# Fitting a minibinder to a Desulfoluna acetyltransferase

How can a small protein cover a nonpolar patch while accommodating the charges around it? This site on a GNAT family acetyltransferase from Desulfoluna poses that problem: its helices place leucine, valine and phenylalanine close to acidic side chains that need water or a polar partner.

Target sequence: MSKVGFDTGGEELLGRVGPLWEKLKTHHAAHSVHFSEFLAGRTFVDRTADILCHGGEVRVDLAVRSGRDVGYCVCTISPSGTGEVDSLYVEEDFRGCGLGEALARRGLAWMDEKKVTRRSLSVVYGNDAALAFYRRLGFYPRNIQLDQLPASA

Starting binder, 68 residues: MSEKEEFEKELESAIERMRNDPDISQSEKGRKMIKLLEKKLKASKNGEKFSAEYIEILRQLMAKALSQ

The binder meets the site with its third and fourth helices. Every change is made in the binder, and each mutant is compared with the running best, initially the starting design. All structures and outcomes here are computed, not measured.

## The loop and its neighbouring helices

S51→P changes a loop serine that only grazes target E12. True or false: this mutant is expected to bind less tightly than the running best.

Prediction: False; it binds more tightly and becomes the running best. Proline rests against target E12, and its ring may steady the loop by restricting the backbone.

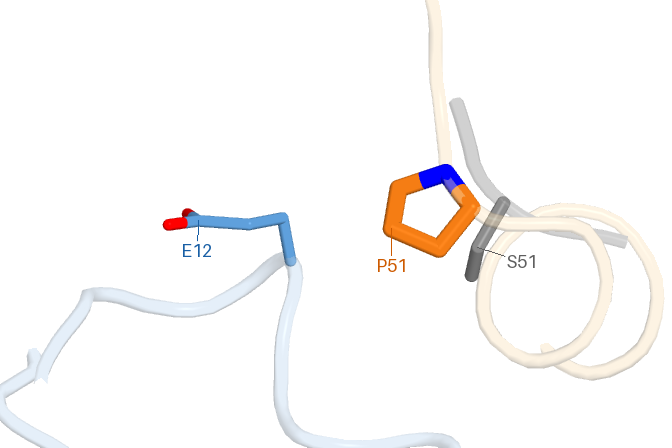
S51→P beside target E12, with the old side chain gray, the new one orange and target residues blue. These views use one predicted model apiece and draw its polar contacts as dashes; the description keeps to bonds found in a majority of the models.

L36→F + P51→T replaces a helix 3 leucine touching target L52 and the proline against target E12. Does this make a better binder?

Prediction: No, a worse one. Binder F36 reaches target L52 and C53, but T51 makes no lasting contact, and binder I57 shifts from target F44 and T48 to L14 and G15. Either change could be unsettling helix 4.

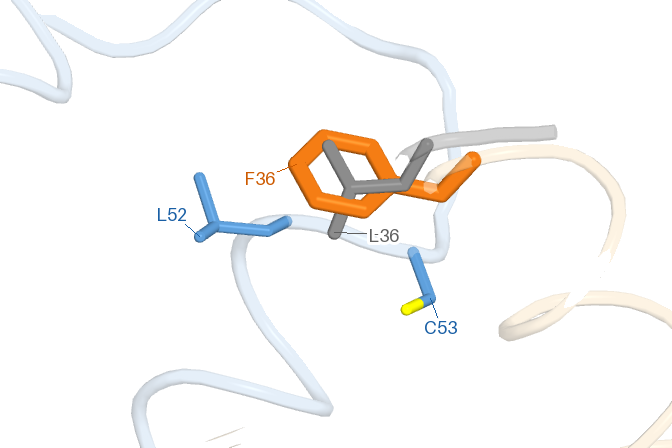
L36→F with target L52 and C53.

Y54→F + K64→A alters helix 4, where the tyrosine touches target E11 and E12, hydrogen-bonding to E11, and the lysine forms a salt bridge with target D46. How does this alter recognition of the target?

Prediction: Recognition improves, and both changes carry forward. Binder F54 lies against target E11, E12 and L52, while A64 just brushes target V45. Binder E53 gains contact with target R16, and binder I57 with target G15. The lost polar interactions appear dispensable, though neither change can take sole credit.

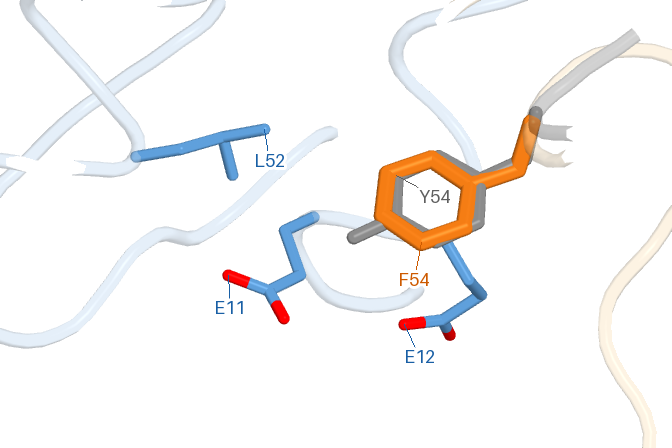
Y54→F with target E11, E12 and L52.

P51→M puts a long, flexible side chain where proline meets target E12. Does the mutant still hold on as well as before?

Prediction: No, far less well. Methionine contacts target L13 instead, and binder E53 loses target R16. Without the ring, the loop probably sits differently.

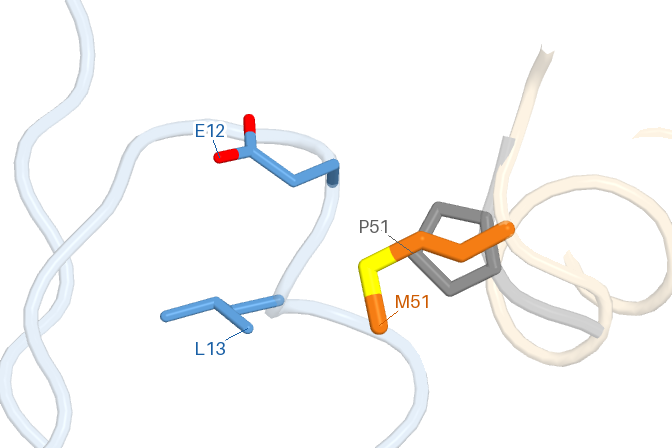
P51→M with target E12 and L13.

## The face of helix 4

F54→N substitutes a small amide for the ring lying against target E11, E12 and L52. Which direction does binding move?

Prediction: Sharply downward. The mutant has no reliable placement on the target, so its contacts cannot be read. Asparagine may be too small and polar to cover the same surface.

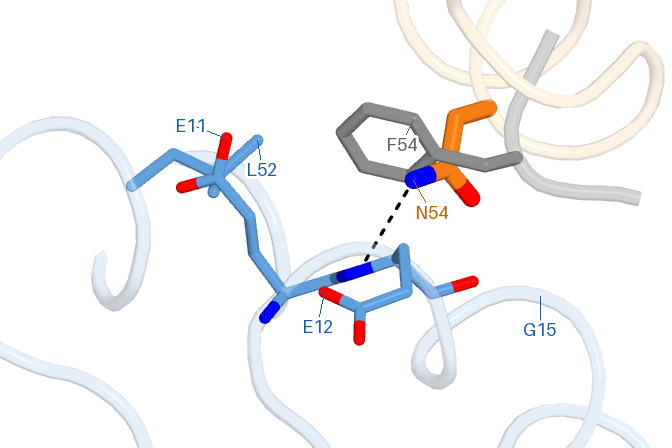
F54→N with target E11, E12, G15 and L52.

I57→F enlarges the residue nestled against target G15, F44 and T48. True or false: this mutant is expected to bind less tightly than the running best.

Prediction: True, far less tightly. The ring keeps target F44 and T48 but trades G15 for L52. Meanwhile binder F54 loses target L52 and binder L36 loses target C53. The bulk seems to disturb its neighbours, and new contacts, including a salt bridge from binder K29 to target D50, do not compensate.

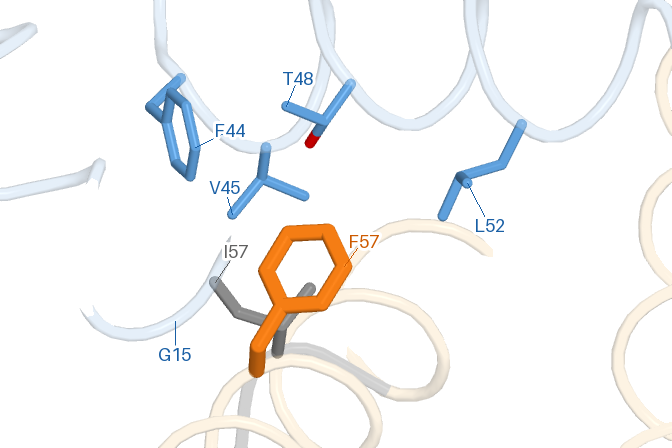
I57→F with target G15, F44, V45, T48 and L52.

E53→A + L61→E shortens a glutamate touching target G15 and R16 and replaces a leucine touching target V45 and A49. Does this make a better binder?

Prediction: No, a much worse one, with no dependable bound arrangement. Burying a carboxylate against nonpolar groups is a plausible cost, but trimming binder E53 may also matter.

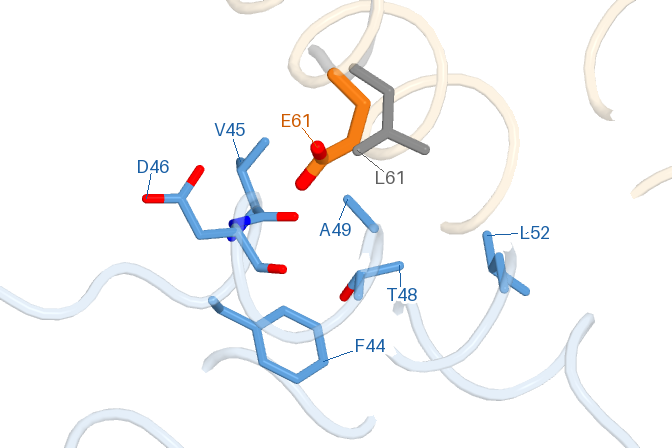
L61→E, overlaid on the earlier design's pose, with target F44, V45, D46, T48, A49 and L52.

L58→W changes a leucine that only skims target L52. How does this alter recognition?

Prediction: Recognition worsens greatly, and the binder's position becomes uncertain. Tryptophan may simply not fit, since a light contact need not mean there is room to spare.

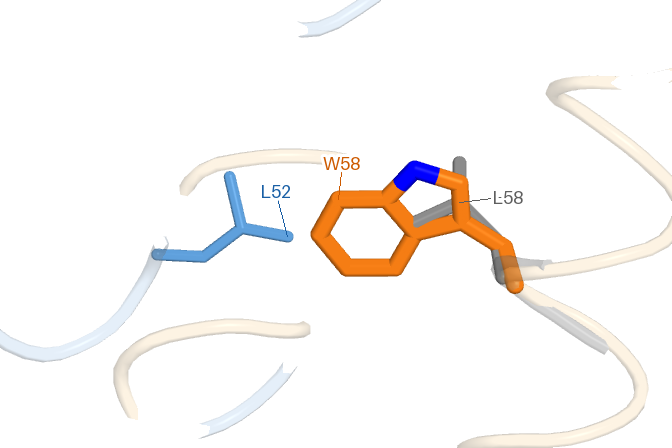
L58→W with target L52.

## The rim and the centre

A64→I adds a branched side chain where alanine brushes target V45. Does the mutant hold on as well as before?

Prediction: No, it holds on less well. Isoleucine makes fuller contact with target V45, so the contacts do not explain the decline.

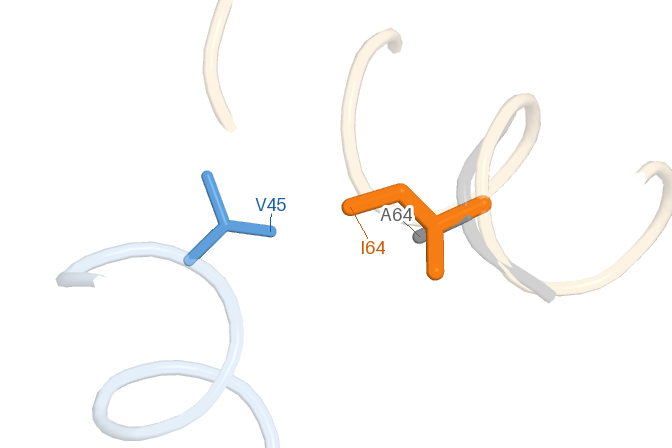
A64→I with target V45.

K32→F exchanges a helix 3 lysine resting on target C53 for an aromatic ring. Which direction does binding move?

Prediction: Steeply downward. Phenylalanine still touches target C53, leaving no clear cause in the contacts. Losing a positive charge near an acidic surface is one possibility.

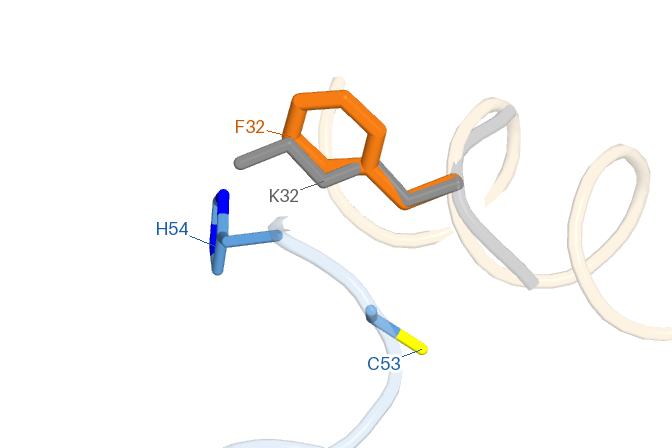
K32→F with target C53 and H54.

I57→L moves the branch point of the side chain against target G15, F44 and T48. True or false: this mutant is expected to bind less tightly than the running best.

Prediction: False; it binds more tightly and becomes the running best. Leucine keeps those contacts and adds target L14. Its volume matches isoleucine's, so shape is the likely advantage, extending its reach without phenylalanine's bulk.

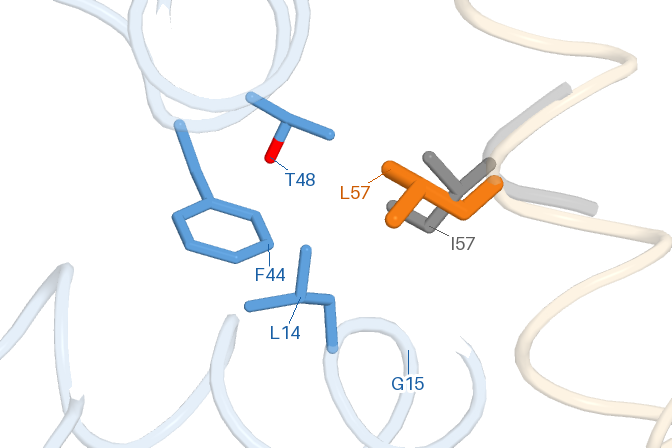
I57→L with target L14, G15, F44 and T48.

K32→Q + P51→S + L61→F changes the lysine on target C53, the proline on target E12 and the leucine on target V45, T48 and A49. Does this make a better binder?

Prediction: No, a far worse one. Binder Q32 keeps target C53 and binder F61 adds target L52, but the serine scarcely reaches target E12, and binder L57 loses target T48. A looser loop, crowding and the lost charge could each contribute.

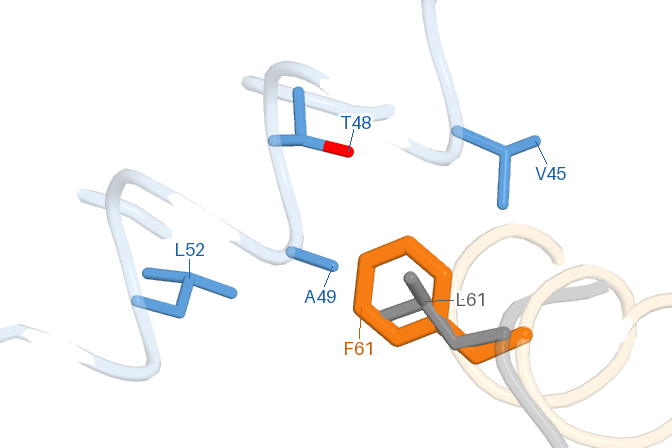
L61→F with target V45, T48, A49 and L52.

## Around the target's glutamates

P51→Q replaces the proline against target E12 with a flexible polar residue. How does this alter recognition?

Prediction: Recognition worsens. Glutamine only grazes target L13 and R16, and binder L36 loses target C53. This again suggests that proline seats the loop better than the alternatives tried.

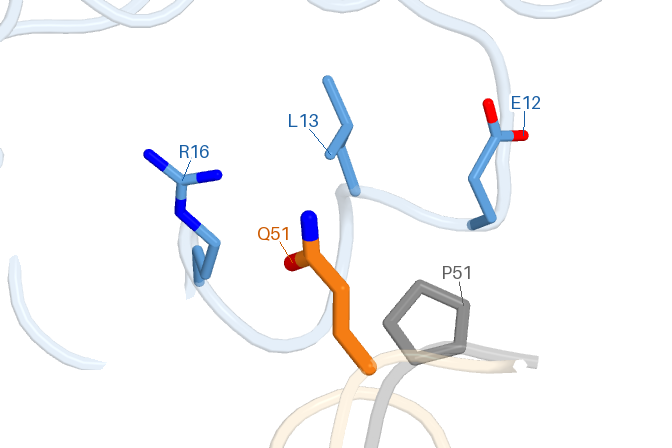
P51→Q with target E12, L13 and R16.

K32→R + L36→Y + F54→R changes the lysine on target C53, the leucine on target L52 and C53, and the ring on target E11 and E12. Does the mutant still hold on as well?

Prediction: No, less well. Binder R32 hydrogen-bonds to the backbone of target C53, while target E11 gains a hydrogen bond from binder Y36 and a salt bridge from binder R54. However, binder P51 loses target E12. The new polar pairs may not repay the cost of shedding water and disturbing the loop.

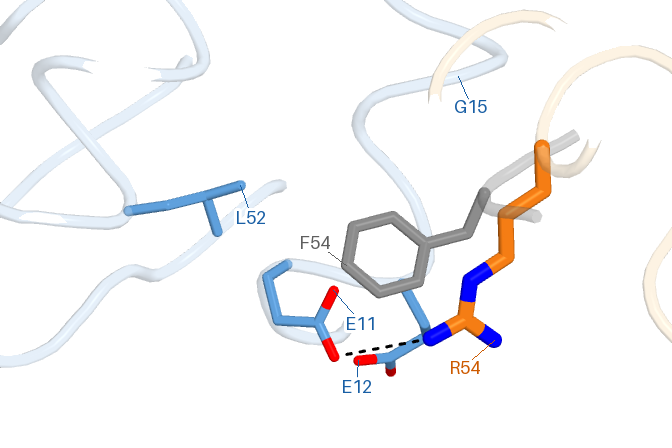
F54→R with target E11, E12, G15 and L52.

F54→Y restores a hydroxyl to the ring against target E11 and E12. Which direction does binding move?

Prediction: It stays about flat, and the running best keeps F54. Tyrosine retains those contacts and hydrogen-bonds to target E11, perhaps merely replacing a bond to water. The ring seems to matter more than the hydroxyl.

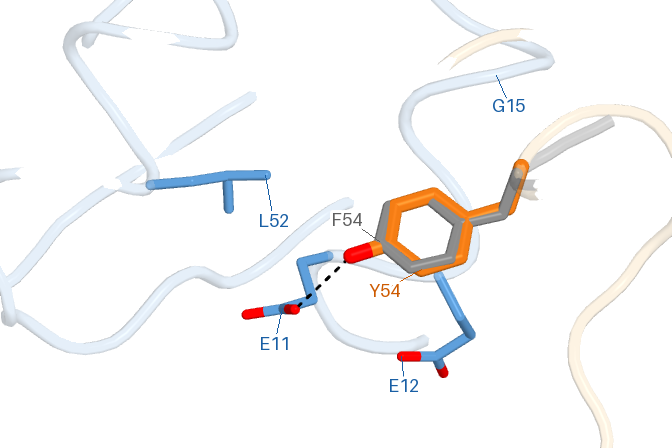
F54→Y with target E11, E12, G15 and L52.

L36→M + F54→T replaces the leucine on target L52 and C53 and the ring on target E11 and E12. True or false: this mutant is expected to bind less tightly than the running best.

Prediction: True, by a wide margin. Methionine preserves leucine's contacts, but threonine offers only a hydrogen bond to the backbone of target E12. Binder K32, E53 and L57 lose target C53, R16 and G15, respectively. The missing ring is a likely cause, given F54→N, though methionine may share the blame.

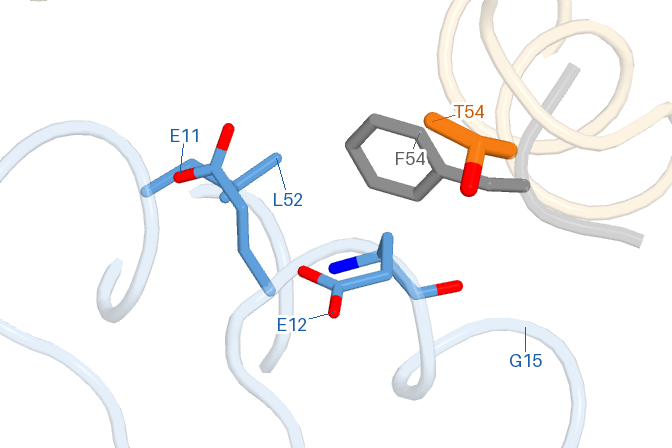
F54→T with target E11, E12, G15 and L52.

## Helix 4 and the surrounding scaffold

K40→M + E53→Q + L57→F alters the lysine salt-bridged to target E11, the glutamate on target G15 and R16, and the leucine on target L14, G15, F44 and T48. Does this make a better binder?

Prediction: No, a far worse one, for which no trustworthy complex emerges. Phenylalanine at binder position 57 also fares badly alone, so crowding is plausible, but the effects of removing the charges cannot be separated from it.

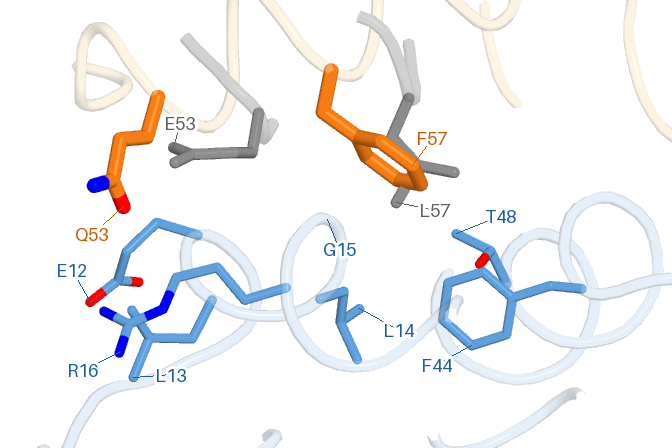
L57→F + E53→Q with target E12, L13, L14, G15, R16, F44 and T48.

E3→P + E10→D + L61→I changes two helix 1 glutamates with no lasting target contact, along with the leucine on target V45, T48 and A49. How does this alter recognition?

Prediction: Recognition improves, and all three changes carry forward. Binder P3 and D10 stay out of the interface, and I61 touches the same target residues as leucine, so the contacts leave the gain unexplained. A subtler fit or an effect on the binder's own fold could be responsible.

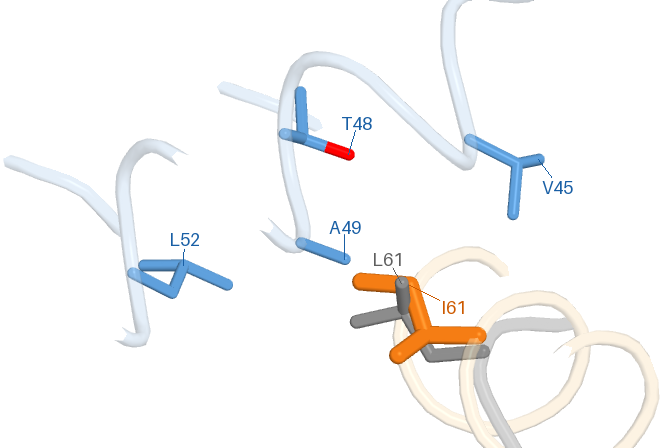
L61→I with target V45, T48, A49 and L52.

## The assembled interface

The best design overall: MSPKEEFEKDLESAIERMRNDPDISQSEKGRKMIKLLEKKLKASKNGEKFPAEFIELLRQIMAAALSQ

It carries E3→P + E10→D + S51→P + Y54→F + I57→L + L61→I + K64→A. It is predicted to bind far better than the starting design, and its interface is modelled with confidence.

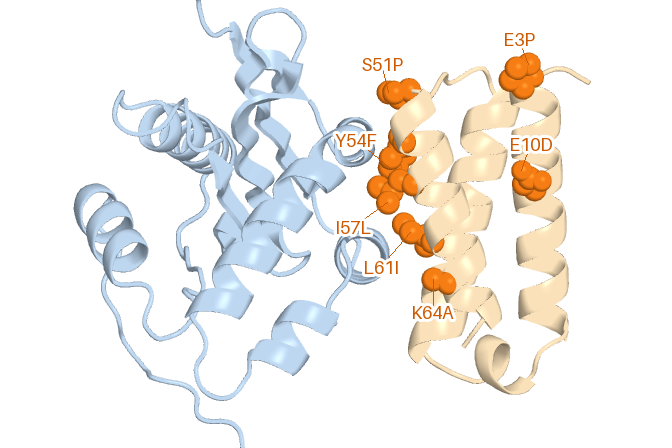
The whole final complex, with the target pale blue, the binder pale orange and side chains that differ from the start as orange spheres.

## What this target wants

The predictions favor a closely fitted nonpolar face on binder helix 4. Position 54 suits phenylalanine or tyrosine, lying across target E11 and E12 near L52. Position 57 does best with leucine, against target L14, G15, F44 and T48. Position 61 suits isoleucine or leucine over target V45, T48 and A49, with binder Q60 also touching target V45.

Around that face, they favor proline at binder position 51, against target E12, and alanine over isoleucine at 64, where the salt bridge appears unnecessary. The best design retains binder K32, M33 and L36 around target C53, binder K40 paired with target E11, and binder E53 against target G15 and R16, although most of these are never changed alone.

The predictions argue against aromatic replacements at binder positions 32, 57 and 58, small polar residues at 54, and giving up the loop proline. Glutamate or phenylalanine at 61 also looks unfavorable, though only in combined changes. Added hydrogen bonds and salt bridges bring no dependable predicted gain here, and side chains that fit without displacing their neighbours appear to count for more.